The target was a bacterial tRNA-binding domain-containing protein.

Target sequence: MIKPQISYEDFDKVDIRVGKIVKVEDFPQARNPSYKLWIDFGSEIGTKTSSAQIVKNQAREELLNREVACVINFEPKQIGPFRSEVLVLGPNDGSTDPSNWIVLTPLKKAALGSPVR

Starting minibinder sequence: GNNDWENYTEEDIALDWAKYFFYEMKEAGLAKWTDEEFEENLEYARAYLKKEGYSDAFIERTLELVRELRAQ

The predicted pose of the binder on its target:
């Protein structure tokens, strides 16, 4: 079912940026299997953190230095001692695994902090 | 994307902290602890949460959840 129509103004409220994953750690304490990510969005925005349910299809090694699309303007979530500041965007793989989300990456190298419109 | 940004309540925050502490306790040897040793480790968790600025009510709920996890 397609979601209801929105205006461009509604879409423009969502701040989507490209950042580069600079650190990845396992997050075994998370309720669903997750990685802790540190993502560099360039000098203006800086490095932000995320807890992402992306472990089924993506190894830590292949995520390191990868550019990813993120929503950066949600209120952060406190997951135990880990503060998750941004949402890493991506579709699932169609399975029932709760950690089956797959990151989105630019086809070509993008400037860090670049907005996605 | 994932659904963990939706419907994240204060109870979910407490549960996430409780699971964090419980995992750390398991790594530190929880299976071999006496009840006294377990209570000593809960006091570390209480102090940690107090330093993080949580209310006494929130802390006690979180510790209750740790006890529930241990009992399972």
């Amino acid at each position: 079912m397609i979601k209801p129509q929105i205006s461009y103004e509604d879409f423009d409220k969502v701040d989507i940026r490209v950042g580069k994953i600079v650190k990845v750690e396992d997050f075994p304490q998370a309720r669903n299997p997750s990685y802790k990510l540190w993502i560099d969005f360039g000098s203006e925005i800086g490095t932000k953190t995320s807890s992402a349910q992306i472990v089924k299809n993506q190894a830590r090694e292949e995520l390191l230095n990868r550019e990813v699309a993120c929503v950066i303007n949600f209120e952060p979530k406190q997951i135990g001692p880990f503060r998750s500041e941004v949402l890493v965007l991506g579709p699932n793989d169609g399975s029932t695994d709760p950690s089956n989300w797959i990151v989105l990456t630019p086809l070509k190298k993008a400037a860090l902090g670049s907005p996605v419109r | 994307g994932n659904n963990d940004w939706e419907n994240y309540t204060e109870e979910d925050i407490a549960l996430d902290w409780a699971k964090y502490f419980f995992y750390e306790m398991k790594e530190a040897g929880l299976a071999k602890w006496t009840d006294e040793e377990f209570e000593e480790n809960l006091e570390y968790a209480r102090a940690y949460l107090k330093k993080e600025g949580y209310s006494d009510a929130f802390i006690e709920r979180t510790l209750e959840l740790v006890r529930e996890l241990r009992a399972q």

All structures here were computed, so every effect on binding is a prediction rather than a measurement.

## Step 1: Y48R/Y54Q

The double mutation Y48R/Y54Q was predicted to diminish binding sharply. Binder Y48, in helix 2, had only grazed target P81, and binder Y54, in a loop, had only grazed target Q78, yet the variant could not be placed reliably on the target. Such light contacts hardly explained the loss, though the tyrosines may have supported the binder's own fold. The starting design remained the parent sequence, the best so far and the basis for the next variant.

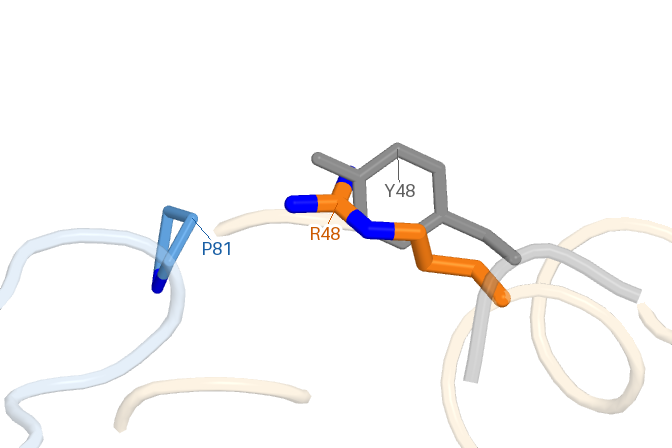
Y48R is shown near target P81, with the old side chain in gray, the new one in orange and the target in blue. Only one of the repeated predictions is pictured each time, with dashes for its possible hydrogen bonds; the discussion ignores those that don't recur across predictions.

## Step 2: Y23D

Y23D was expected to reduce affinity greatly and was set aside. In the parent sequence, Y23 on helix 1 rested against target loop residues P28 and Q29; with aspartate there, no dependable bound arrangement emerged. A short, charged side chain was probably a poor substitute for a broad ring lying against proline.

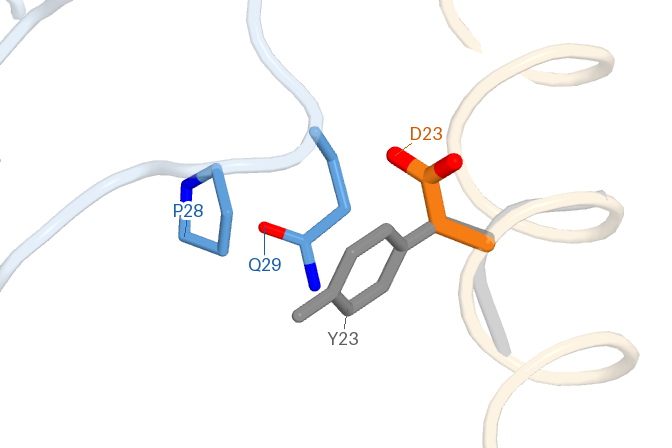
The Y23D variant is laid onto the parent's pose beside target P28 and Q29.

## Step 3: D4L/D16N

Together, D4L/D16N were predicted to diminish binding severely, and neither was kept. Binder loop residue D4 had made a backbone hydrogen bond to target K77, while D16 on helix 1 had touched target R31 and I79 and formed a salt bridge with R31. The variant's position on the target was uncertain. Asparagine resembles aspartate but lacks its charge, making the salt bridge a plausible cause, although this step could not separate the two mutations.

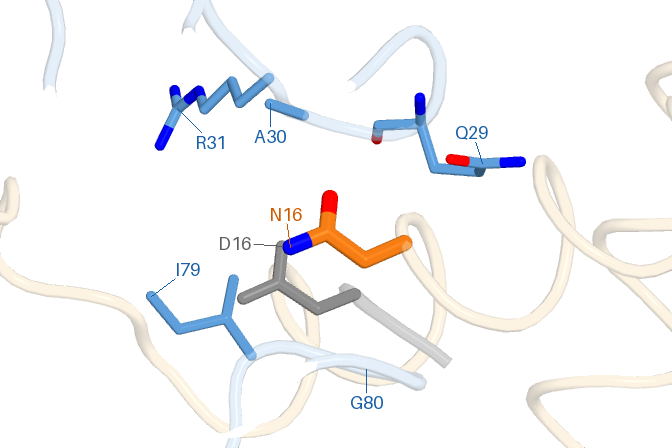
D16N appears among target Q29, A30, R31, I79 and G80.

## Step 4: E6G

E6G was expected to enhance affinity, and the variant became the parent sequence. Neither glutamate nor glycine at this binder loop position held a lasting contact with the target, and the backbone hydrogen bond from binder D4 to target K77 disappeared. The contacts therefore did not explain the gain. Glycine allows unusual backbone angles and may have let the loop settle more comfortably.

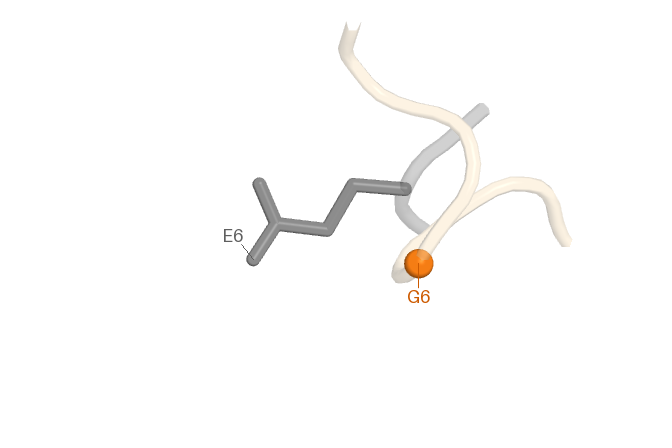
E6G is shown with no target residue close enough to draw.

## Step 5: Y23T

With Y23T, binding was predicted to diminish, so the parent sequence stood. Threonine on helix 1 still met target Q29 but lost the tyrosine's contact with target P28. Its small, branched side chain apparently lacked the reach to cover both.

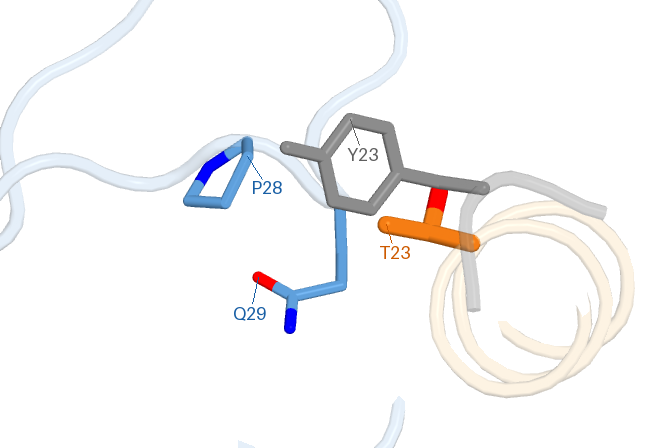
Y23T is drawn beside target P28 and Q29.

## Step 6: K19E/Y20W

The helix 1 pair K19E/Y20W was predicted to boost binding, and both mutations joined E6G in the parent sequence. Their partners stayed the same: binder residue 19 lay against target R31, and residue 20 against target Q29 and P81. Glutamate removed a positive charge beside an arginine, while tryptophan offered a larger ring to the proline. Either or both could have helped.

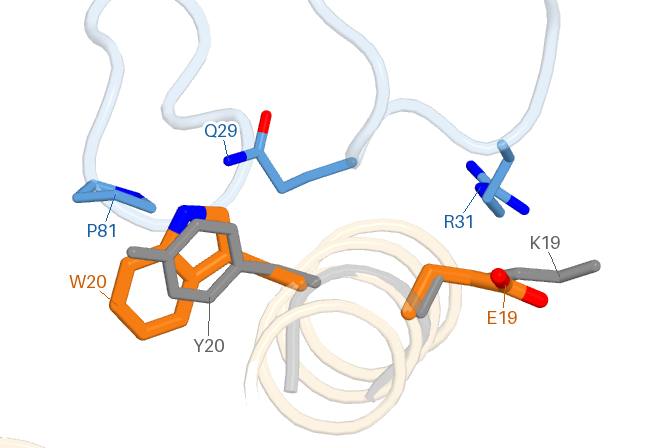
K19E and Y20W are shown with target Q29, R31 and P81.

## Step 7: D16Y

On its own, D16Y was expected to reduce affinity drastically and was dropped. Binder D16 had paired with the charge of target R31 while nestling against target I79, whereas the tyrosine variant gave no trustworthy complex. A bulky, neutral ring could not supply that salt bridge and may also have crowded the site.

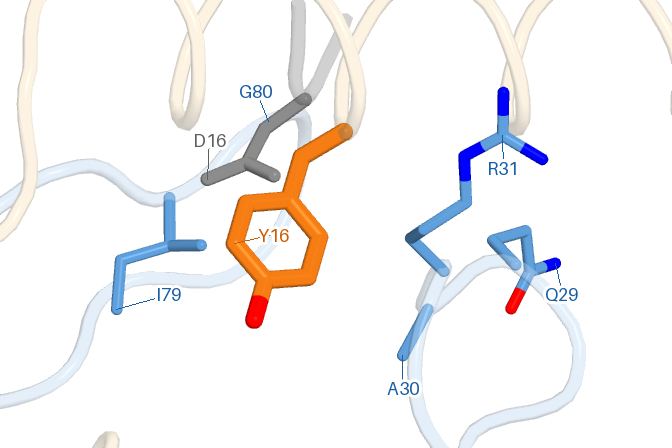
Target Q29, A30, R31, I79 and G80 are drawn around D16Y.

## Step 8: E24Q

E24Q left predicted binding essentially unchanged, and the parent sequence kept E24. Glutamine at this helix 1 position formed a hydrogen bond to target Q29, just as glutamate had. The target's neutral amide seemed not to need a charged partner.

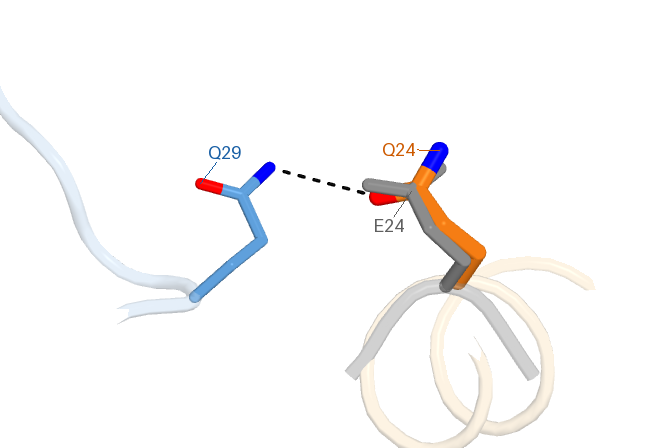
E24Q is shown next to target Q29.

## Step 9: D16L

D16L was predicted to diminish binding steeply and was not retained. In place of the aspartate's contacts with target R31 and I79, there was no well-defined binding mode. Leucine is smaller than tyrosine and might have suited the hydrophobic I79, so this result pointed to the lost charge more than to bulk alone.

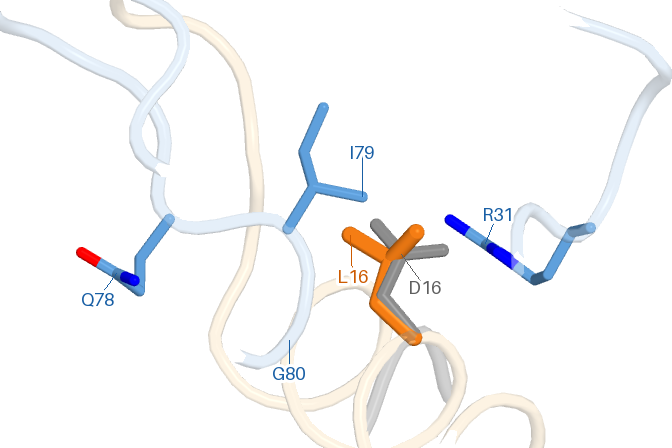
The D16L variant is overlaid on the parent's pose with target R31, Q78, I79 and G80.

## Step 10: E19Y

The mutation E19Y was expected to enhance affinity, giving a parent sequence with G6, Y19 and W20. Tyrosine leaned on target R31 from helix 1, as glutamate had. An aromatic ring can stack against arginine's flat, positively charged end, which may have been worth more here than another negative charge near binder D12 and D16.

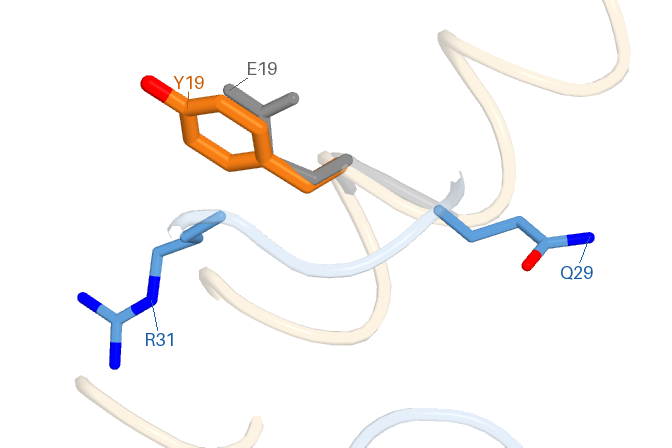
E19Y appears alongside target Q29 and R31.

## Step 11: Y8W

Y8W was predicted to diminish binding and went no further. Binder loop residue Y8 had lain along target strand residues K77 and Q78 and formed a hydrogen bond to the Q78 backbone. Tryptophan kept only the K77 contact. Its larger ring presumably could not reproduce the fit of tyrosine and its hydroxyl group.

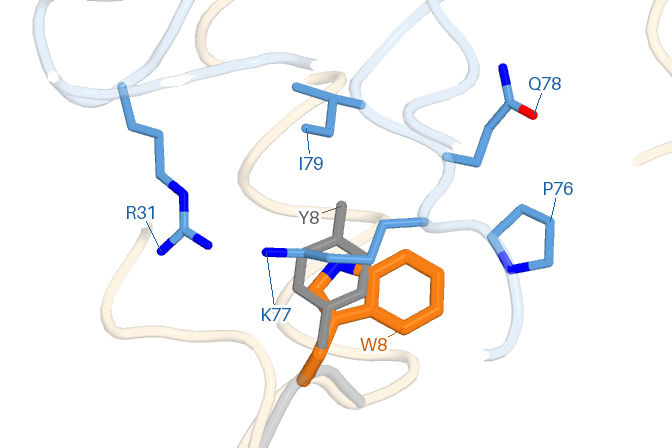
Y8W is shown with target R31, P76, K77, Q78 and I79.

## Step 12: E24Y

After E24Y, expected affinity stayed about level, and the parent sequence was unchanged. Tyrosine preserved the hydrogen bond to target Q29 and also pressed against that residue. An added contact in the model thus did not necessarily bring an advantage.

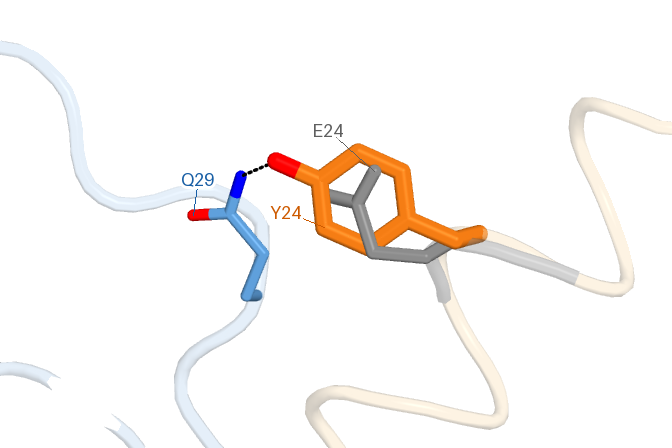
Target Q29 is drawn beside E24Y.

## Step 13: G1I/Y8V

Combining G1I/Y8V was expected to reduce affinity, so both were discarded. Binder G1 had merely brushed target Q53, whereas I1 made backbone-to-backbone hydrogen bonds with target Q53 and V88 and sat against target V88, L89, G90 and W101. Meanwhile, binder V8 touched only target K77, giving up the tyrosine's packing and hydrogen bond at target Q78. That loss may have outweighed the new terminal contacts, but neither mutation was tested alone.

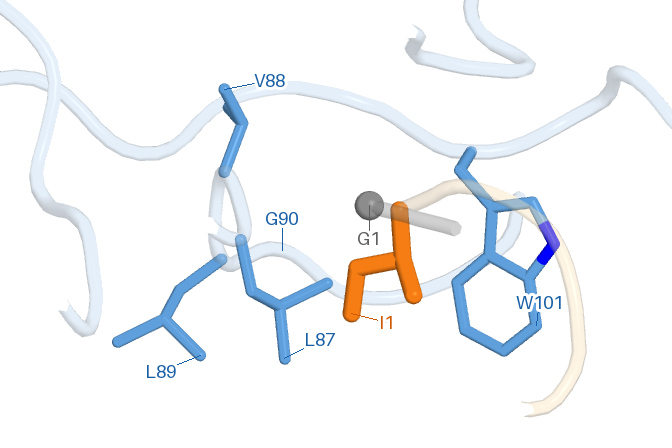
G1I is shown among target L87, V88, L89, G90 and W101.

## Step 14: Y23E

Y23E was predicted to diminish binding, and tyrosine stayed. Like threonine, glutamate reached target Q29 but no longer touched target P28. With aspartate, threonine and glutamate all faring worse, the likeliest reading was that this helix 1 position benefited from a ring spanning both target residues.

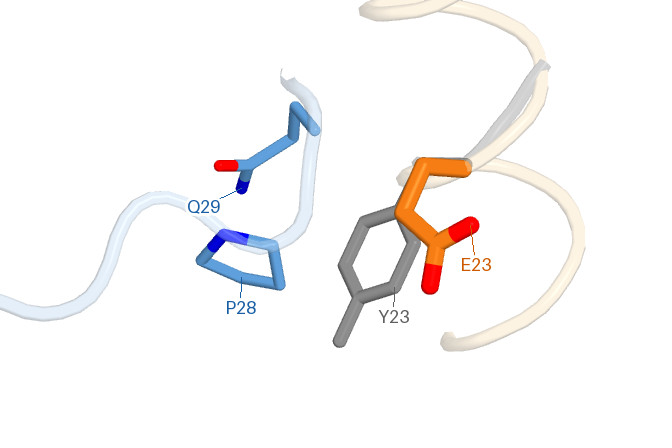
Y23E appears next to target P28 and Q29.

## Step 15: D16Y/E24D

The pair D16Y/E24D was expected to reduce affinity by a wide margin and was not carried forward. The parent sequence had linked binder D16 to target R31 and I79, and binder E24 to target Q29, but the variant had no convincing placement. D16Y alone had already caused a large predicted loss, so little could be learned about E24D.

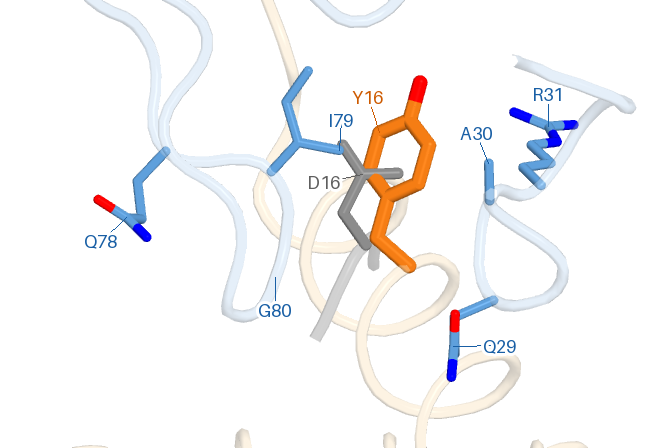
D16Y is drawn with target Q29, A30, R31, Q78, I79 and G80.

## Step 16: Y8F/L15F

For Y8F/L15F, binding was predicted to diminish, leaving the parent sequence in place. Binder F8 still lay along target K77 and Q78 but had no hydroxyl to bond with the Q78 backbone. On helix 1, F15 contacted target R31 as leucine had. Nearby, binder Y19 gained contacts with target Q29 and A30, while binder D12 lost its salt bridge to R31. Either missing polar interaction could have mattered, and the cost could not be assigned to one mutation.

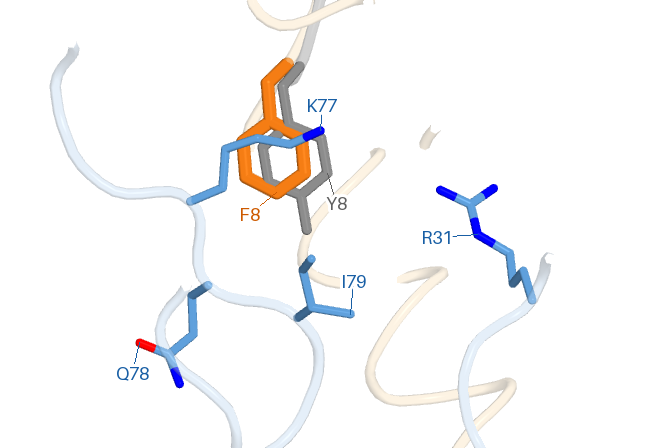
Y8F is shown beside target R31, K77, Q78 and I79.

## Step 17: G1Q

G1Q made no appreciable difference to predicted binding and was not adopted. The binder's terminal glycine had only skimmed target Q53, and glutamine found no consistent partner, so little changed at the interface.

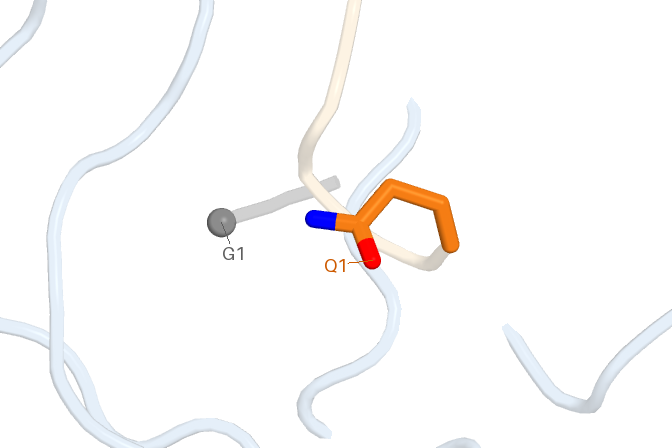
G1Q is shown with the old binder laid onto the new pose and no target residue near enough to draw.

## Step 18: D16I/Y19K

D16I/Y19K was expected to reduce affinity sharply, and the parent sequence held. Binder I16 met target F27 and Q29 instead of R31 and I79, with no salt bridge, and binder K19 met Q29 instead of R31. Binder Y8 and D12 gained packing against target I79 and R31, respectively. However, binder L15 left R31, and the hydrogen bonds from binder Y8 to target Q78 and from binder E24 to target Q29 vanished. Helix 1 seemed to have shifted, consistent with D16 acting as an anchor, though Y19K may have contributed.

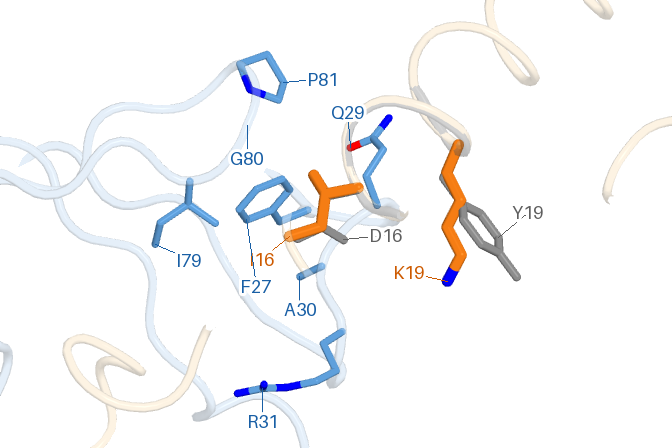
D16I and Y19K are shown with target F27, Q29, A30, R31, I79, G80 and P81, with the old binder laid onto the new pose.

## Step 19: G1P/N2A

With G1P/N2A, affinity was expected to remain much the same, and neither mutation was kept. Proline lost the glycine's faint touch on target Q53 and made no stable contact. Alanine traded the hydrogen bond from binder N2 to the target S51 backbone for packing against Q53. The tip of this binder loop appeared tolerant of change.

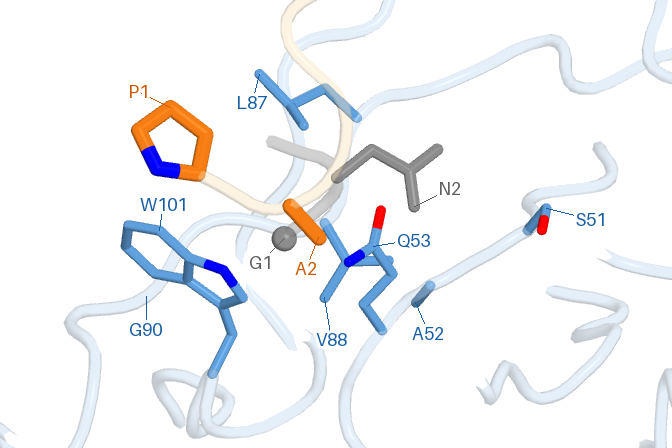
G1P and N2A appear with target S51, A52, Q53, L87, V88, G90 and W101.

## The best design and what the predictions favored

The best design carried E6G/K19Y/Y20W relative to the start, a combination predicted to boost binding greatly.

Final sequence: GNNDWGNYTEEDIALDWAYWFFYEMKEAGLAKWTDEEFEENLEYARAYLKKEGYSDAFIERTLELVRELRAQ

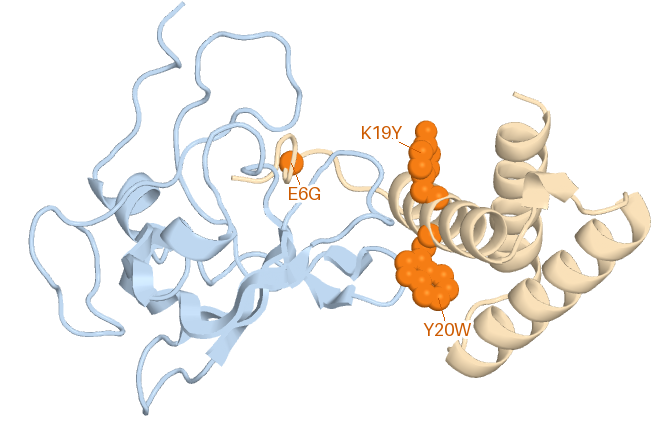
The whole final complex is shown with the target in pale blue, the binder in pale orange and the side chains that differ from the start as orange spheres.

The predictions favored a helix that surrounded target R31 with negative charge and packing surface. Binder D12 and D16 supplied salt bridges, while L15 and Y19 lay against the arginine, with tyrosine preferred to glutamate at position 19. Further along, aromatic rings covered the target's prolines: binder Y23 at P28 and Q29, W20 at Q29 and P81, and W17 at G80 and P81. In the binder's first loop, glycine was preferred to glutamate at position 6, and Y8 offered both a ring for target K77 and Q78 and a hydroxyl for the Q78 backbone. Binder W5 occupied a largely hydrophobic patch formed by target F74, P76, K77, S84, V86 and L87. The roles of binder W5, D12 and W17 rested on modeled contacts alone, and W20 was introduced only as part of a pair.

Binder positions 1 and 2 were permissive, as was position 24 with side chains that kept the hydrogen bond to target Q29. The predictions argued against replacing Y8, putting small polar or acidic residues at position 23, or removing Y48 and Y54 together. Above all, they favored keeping aspartate at binder position 16, opposite target R31, since every variant without it was expected to bind far more weakly.